Biochemist: The target is a bacterial nitroreductase domain-containing protein: MLAAIRSRRVVRAMTDEPLPRATLEEILDAARWAPTAGNRHLQRFVASDDPGTLRALRMVSPGMLQRPVAVVAICVDRDLAVDYGFARDAHSLSVDVGTAAATVLLAAHALGVGGGPVTSFSRAAAGVVLDVPAGWTPEFLVCLGHPAQGGPGEMRRGTRVTWQDLTVWAPRA

The starting minibinder has 77 residues: SKKEKFEELLQEKKDKKEVKDFEVEKKDKSLYIYFEVEKGVKSKDVLIEILDEFDEEEIMKENLKNLFSFSIKIKKQ

Computed backbone of the complex, before any changes:
Amino acid sequence: MLAAIRSRRVVRAMTDEPLPRATLEEILDAARWAPTAGNRHLQRFVASDDPGTLRALRMVSPGMLQRPVAVVAICVDRDLAVDYGFARDAHSLSVDVGTAAATVLLAAHALGVGGGPVTSFSRAAAGVVLDVPAGWTPEFLVCLGHPAQGGPGEMRRGTRVTWQDLTVWAPRA
Amino acid sequence: SKKEKFEELLQEKKDKKEVKDFEVEKKDKSLYIYFEVEKGVKSKDVLIEILDEFDEEEIMKENLKNLFSFSIKIKKQ
């Protein structure tokens, strides 16, 4: 577990070999277990492995430098969130997107599947291309594919930020 | 231009009674596309068919240089 967390990297270079649908289902099954605010399960997934859909999606997503063979769009069912008493733009809904995205990326890595997060995309255009249900908003895209050897940015060594750099211990009472 | 090509393709779909109304606006480095589909028409099909007329690699190269976005609006029927 911890070794997998430490070894996961953004994969930008992917082959064009399709992922088995069963592999995508395993990733989606793992993503279902991500923590959610109030255990309400307001995150929604729209998955595609259709080449025509993925081509169009990439064209409306400036941040999608990958050529994925599958994408999982992480959405929020905002109409249902309002029914449950959340504000439509509640901060916790964005947190749920982030935890779901991390779970998708880790699940993909555990299966030997390359994952790449994308946040720079037209949400409206992605919603149309993916035919996202009414009331859902796409917030995060995860590109999936088999890692290609020698791709840009893959397996790079860099400046290491330590957990100590990111941590301050709260004062004791 | 990409604006003109989008307008031409949307006009073709309007002539075929697939698109009811549309507007394409270039603002800064972004292309904003507004279209309303006729009853029974999927917005997905309209947008994907139009994007099929563009070269993917040319678009992605421009995205790297200029950043642009689509803003797609669908009016309630």

Where do they meet?

Structural biologist: The binder's second and third helices and third strand cover two hydrophobic helical patches on the target, around Ala56 to Val60 and Ala125 to Val129. Nearby are the target's Arg55, Arg58 and a loop running from Ser61 to Arg67. All structures and outcomes here are computed predictions, not measurements.

Biochemist: Would you expect S43A, M60H and F70T to loosen the binder's hold?

Structural biologist: No, the predicted hold is about the same, so the start remains the parent, our running best. Binder His60 adds hydrogen bonds to the target's Arg58 and loop backbone, but Thr70 loses phenylalanine's contact with target Val60 and Ala125. Gain and loss may cancel. Ala43 stays peripheral.

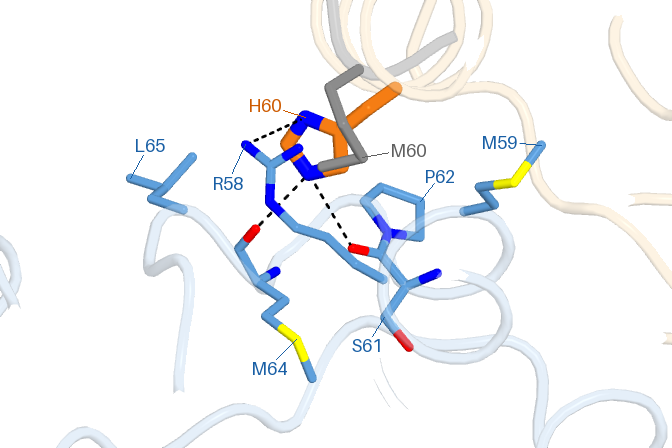
M60H beside target Arg58, Ser61 and Met64, with the old side chain gray, the new one orange and target residues blue. Each close-up shows one of several predicted models, with close polar atoms joined by dashes; a bond that most other predictions lack is treated as absent in the text.

Biochemist: What is the expected effect of K42R, E57V and F68I?

Structural biologist: Much weaker predicted binding, with no reliable placement. Binder positions 42 and 68 only graze the target, so I suspect Val57, which cannot make glutamate's salt bridges to target Arg58 and Arg67.

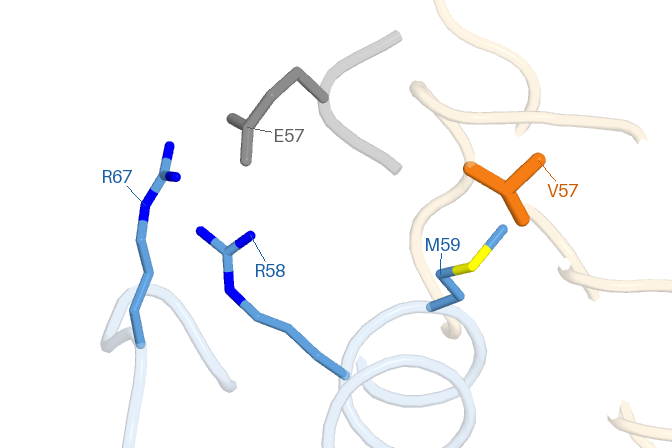
E57V overlaid on the parent's pose, near target Arg58 and Arg67.

Biochemist: Do K42R, I48W and E56W do anything to binding?

Structural biologist: Yes, they sharply weaken it in the prediction, leaving the pose uncertain. Tryptophan may be too bulky where binder Ile48 meets target Ala56, and at binder position 56 it removes the charge that pairs with target Arg55 and Arg58.

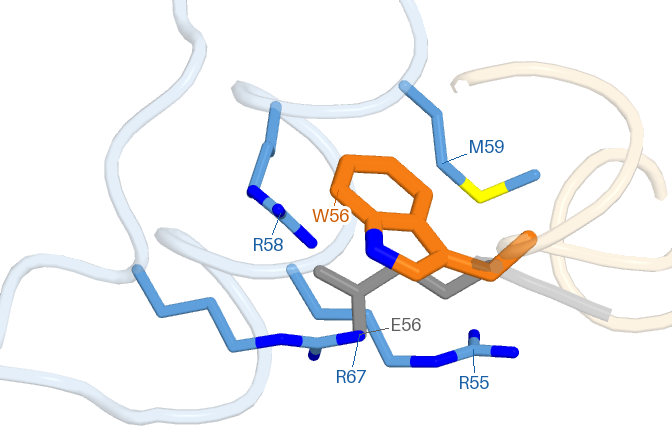
E56W near target Arg55, Arg58 and Met59.

Biochemist: Do K44S, D52L and F70Y make the binder less effective?

Structural biologist: No, it is predicted to be more effective, and this candidate becomes the parent. Binder Leu52 trades a salt bridge with target Arg55 for nonpolar contact with that residue and Gly52. Binder Ile48 and Leu51 reach target Thr53 and Val60, respectively, while Ser44 and Tyr70 touch the target only lightly. Better seating of the second helix may explain it.

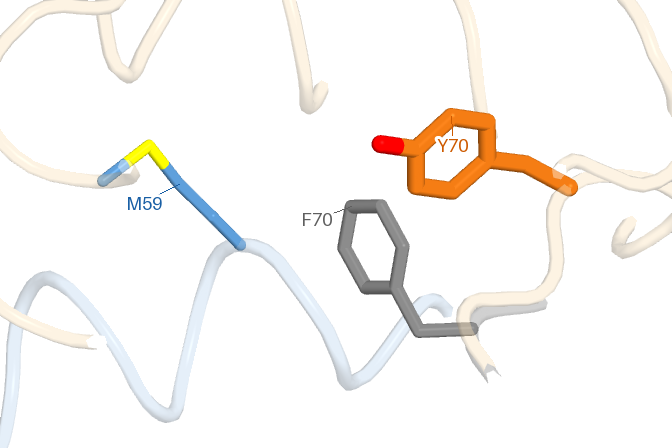
F70Y near target Met59, with the old binder overlaid on the new pose.

Biochemist: Should L10F, M60H, N63L and I74A loosen the hold?

Structural biologist: No, the modelled hold tightens, and all four carry forward. Unlike methionine, binder His60 hydrogen-bonds to the target backbone at Ser61, Pro62 and Met64. Binder Leu63 adds target Val60 to asparagine's contact with Pro62. Ala74 keeps target Val128 but loses Ala125, and Phe10 lies outside the interface. The loop contacts plausibly help, though no change is isolated.

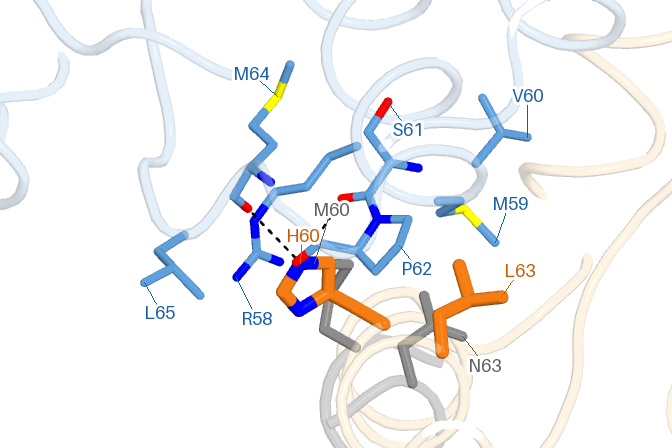
M60H and N63L along the target from Arg58 to Leu65.

Biochemist: What do you expect from L47A, I48V and E57K?

Structural biologist: A large predicted loss, with no dependable pose. The smaller side chains probably leave gaps against target Ala56, Val128 and Val129, while binder Lys57 would bring positive charge toward the target's arginines.

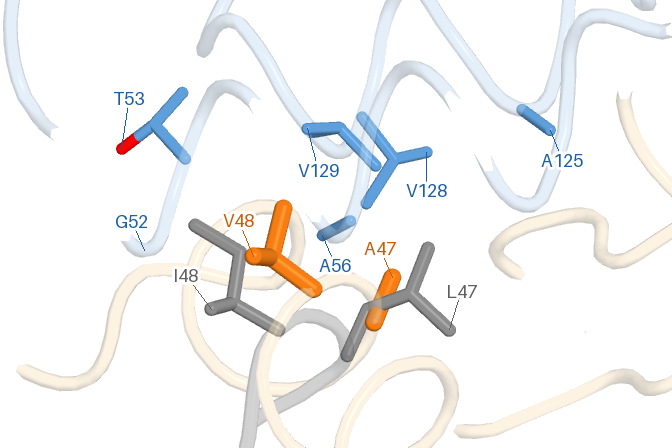
I48V and L47A overlaid on the parent's pose, near target Ala56, Val128 and Val129.

Biochemist: Do L47V, L63F and K76R affect binding at all?

Structural biologist: Yes, predicted binding falls steeply. Binder Val47 no longer reaches target Val129, and Arg76 loses lysine's salt bridge to target Asp131. Phe63 retains leucine's partners, but the binder's Glu57 salt bridges disappear, so the damage looks distributed.

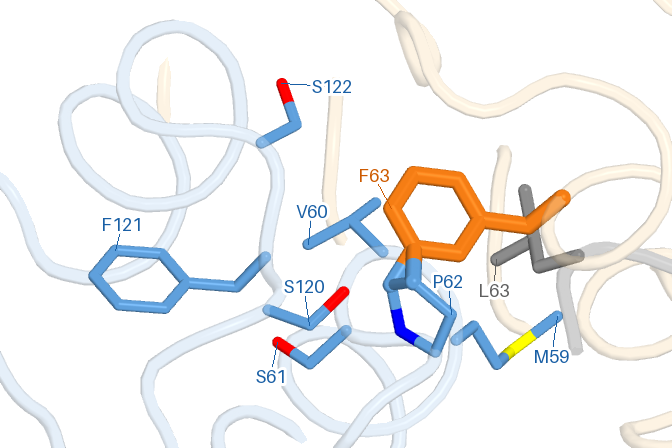
L63F beside target Val60 and Pro62.

Biochemist: Is the binder less effective with F35A, L47F and L51I?

Structural biologist: Yes, far less by prediction, and it cannot be placed with confidence. Binder Leu47 meets target Val128 and Val129, and Leu51 meets target Ala56 and Met59. The replacements remain hydrophobic, so shape may matter. Removing the binder's Phe35 ring, hardly in contact, could also disturb its fold.

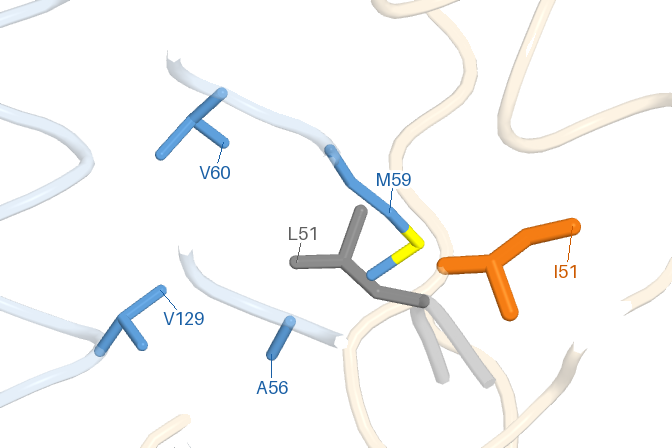
L51I near target Ala56, Met59 and Val60.

Biochemist: Would I48W, L63H, Y70A and K76M loosen its grip?

Structural biologist: Yes, greatly in the model, and the pose shifts. Binder Trp48 contacts target Gly52 instead of Thr53, Ala56 and Val129. His63 loses target Val60, and Met76 loses target Asp131. Ala70 gives up the hydrogen bond that tyrosine makes, in this parent, to the target's Met59 backbone.

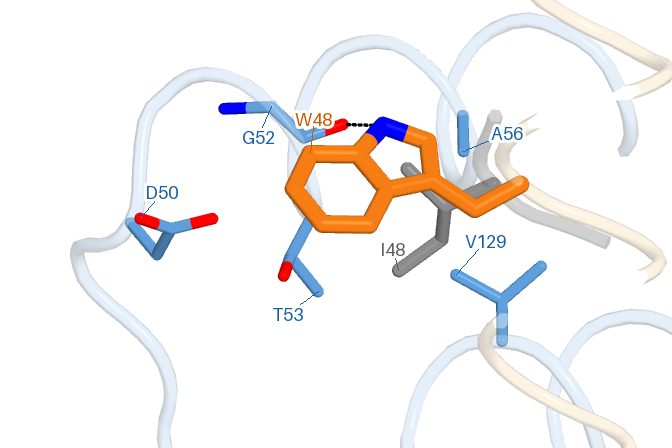
I48W near target Gly52, Thr53 and Ala56.

Biochemist: Briefly, what should L51Q, L63V and Y70V do?

Structural biologist: They are expected to diminish binding severely, and no convincing pose emerges. Binder Gln51 puts a polar amide against target Ala56 and Met59. The valines may be too short to cover target Val60, and Val70 lacks tyrosine's hydroxyl.

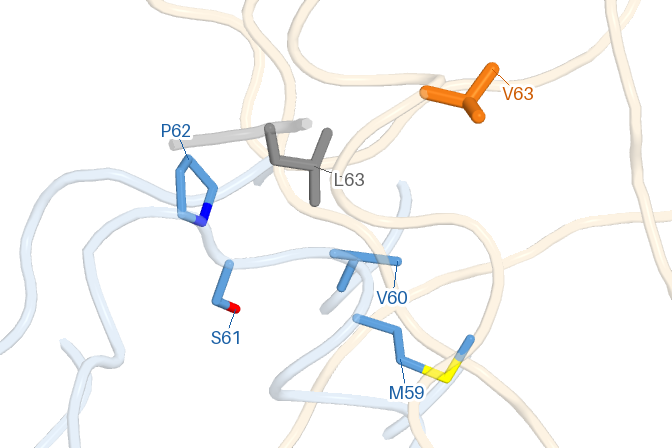
L63V overlaid on the parent's pose, near target Val60 and Pro62.

Biochemist: Do F35L, F54Y and L63F make any difference?

Structural biologist: Yes, computed binding is far weaker, with the placement unresolved. Binder Phe35 and Phe54 only brush the target, so their contacts explain little. A ring at binder position 63 may fit poorly against target Val60 and Pro62, although it has not appeared alone.

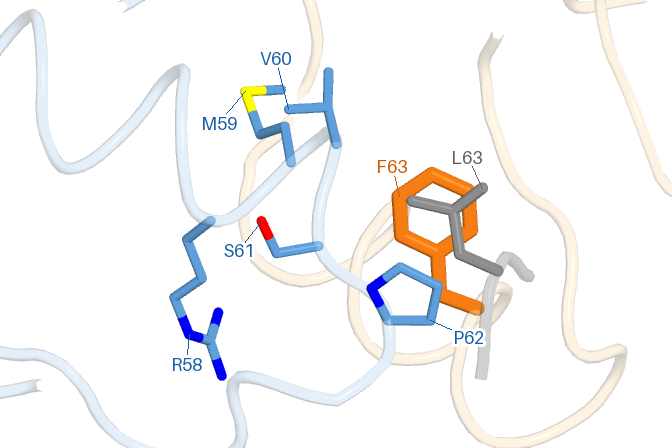
L63F near target Met59, Val60 and Pro62.

Biochemist: Do L63K, L64A, A74M and K76R reduce effectiveness?

Structural biologist: Yes, drastically in the prediction. All four binder positions lose steady contact, including position 64 with target Leu65, and the binder's Glu57 salt bridges go too. Lysine's charge probably suits the target's nonpolar Val60 and Pro62 poorly.

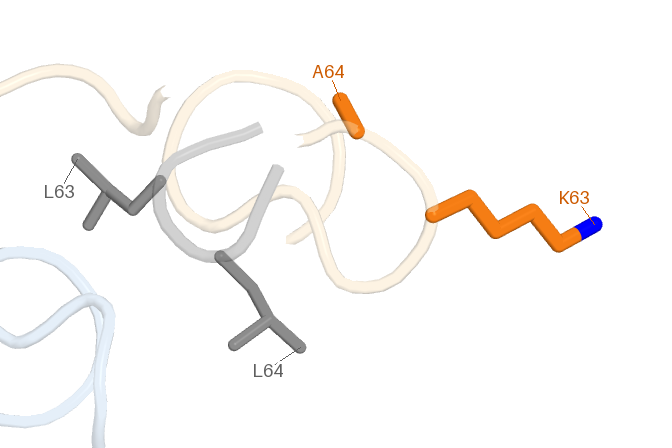
L63K and L64A, with the old binder overlaid on the new pose and no target residue close enough to draw.

Biochemist: Would you expect S30V, L63I and L64K to loosen the hold?

Structural biologist: No, the predicted hold tightens, making this the new parent. Binder Ile63 adds target Met59 and Ser61 to leucine's partners, suggesting a closer fit. Lys64 still meets target Leu65, presumably through its hydrocarbon stem, and Val30 makes no steady contact. Binder Leu51 regains target Val60, though His60 gives up some loop contacts.

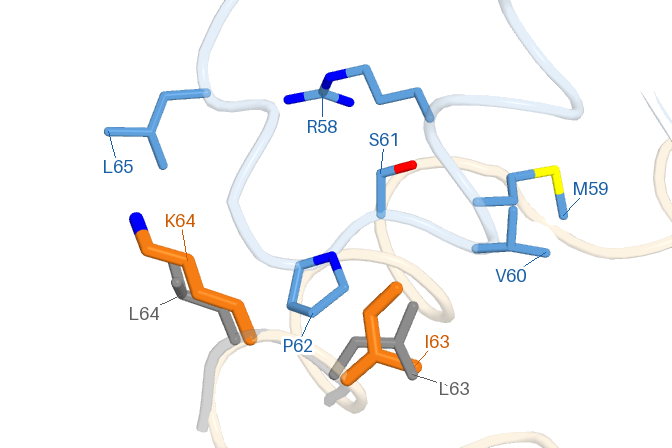
L63I and L64K beside target Met59, Val60, Pro62 and Leu65.

Biochemist: What is the expected effect of L52F, F54Y and E56L?

Structural biologist: A steep drop in predicted binding, without a trustworthy pose. Binder Leu56 cannot keep glutamate's salt bridges, now to target Arg58 and Arg67. Phe52 may crowd target Gly52 and Arg55, while position 54 is marginal to the interface.

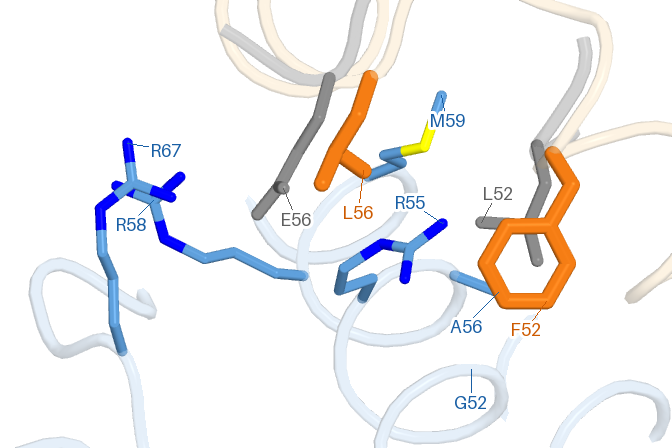
E56L and L52F overlaid on the parent's pose, near target Gly52, Arg55, Arg58 and Arg67.

Biochemist: Do L47K, L52F and I72T do anything to binding?

Structural biologist: Yes, they weaken it greatly in the model, and the pose is again doubtful. Binder Lys47 would press a charge against target Val128 and Val129, and Thr72 offers target Ala125 less hydrophobic surface. Phe52 recurs, but its share is unclear.

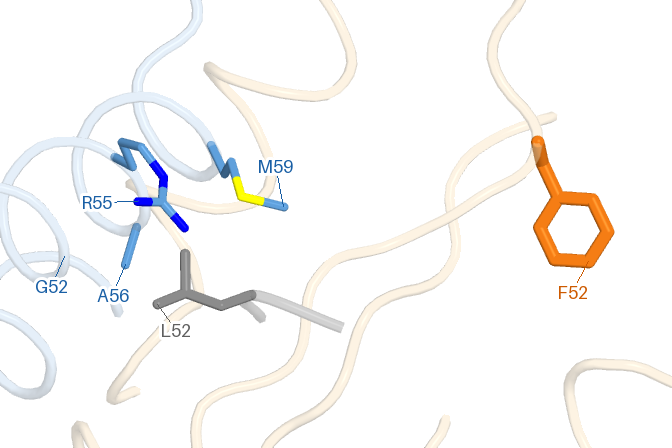
L52F overlaid on the parent's pose, near target Gly52 and Arg55.

Biochemist: Do L52E, I59V and I72F leave it less effective?

Structural biologist: Yes, much less, as predicted. Binder Glu52 only skims target Arg55 and forms no salt bridge, despite the opposite charges. Val59 keeps target Met59, but Phe72 loses target Ala125. Poorer coverage of both patches is a likely reason.

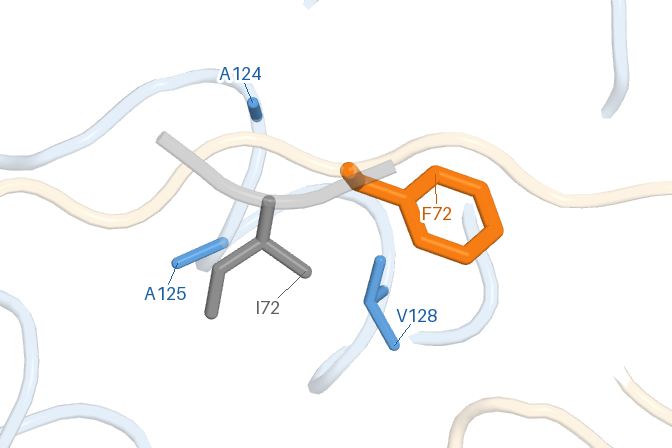
I72F near target Ala124, Ala125 and Val128.

Biochemist: Would I48L, L51Q, E57L and I72F loosen the hold?

Structural biologist: Yes, the predicted hold is far looser, with no credible placement. Binder Gln51 brings polarity to target Ala56, Met59 and Val60, and Leu57 removes the acid facing the target's arginines. Leu48 and Phe72 also reshape hydrophobic contacts, so no single cause stands out.

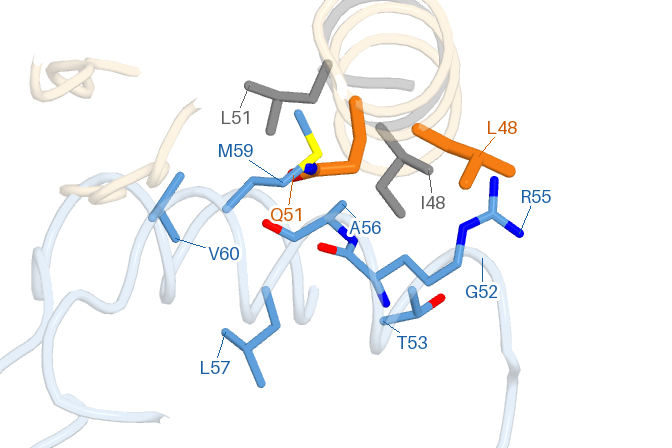
I48L and L51Q overlaid on the parent's pose, near target Thr53, Ala56, Met59 and Val60.

Biochemist: Which design is best overall?

Structural biologist: The one carrying L10F, S30V, K44S, D52L, M60H, N63I, L64K, F70Y and I74A. Its predicted binding is far better than the start's, with a confidently modelled interface: SKKEKFEELFQEKKDKKEVKDFEVEKKDKVLYIYFEVEKGVKSSDVLIEILLEFDEEEIHKEIKKNLFSYSIKAKKQ

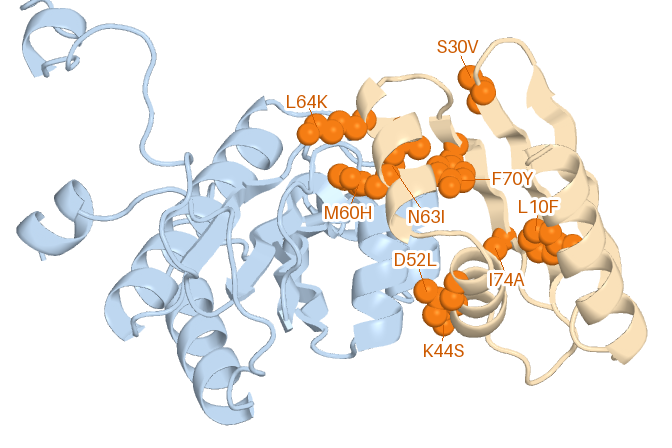
The final complex, with the target pale blue, the binder pale orange and side chains that differ from the start as orange spheres.

Biochemist: So what does this target want from a binder?

Structural biologist: The predictions favor aliphatic side chains over its helical patches. Binder Leu47, Ile48 and Ile72 together cover target Thr53, Ala56, Ala125, Val128 and Val129. Binder Leu51, Ile59 and Ile63 gather around target Met59, and Leu52 lies against target Gly52 and Arg55. They also favor acids at binder positions 56 and 57, facing target Arg58 and Arg67, and hydrogen-bonding rings, His60 and Tyr70, for the target's backbone.

They disfavor removing those acids, shortening the aliphatic side chains, putting aromatic rings at binder positions 47, 48, 52, 63 or 72, and placing polar or charged groups at 47, 51 or 63. Since changes always come in groups, each preference remains an inference.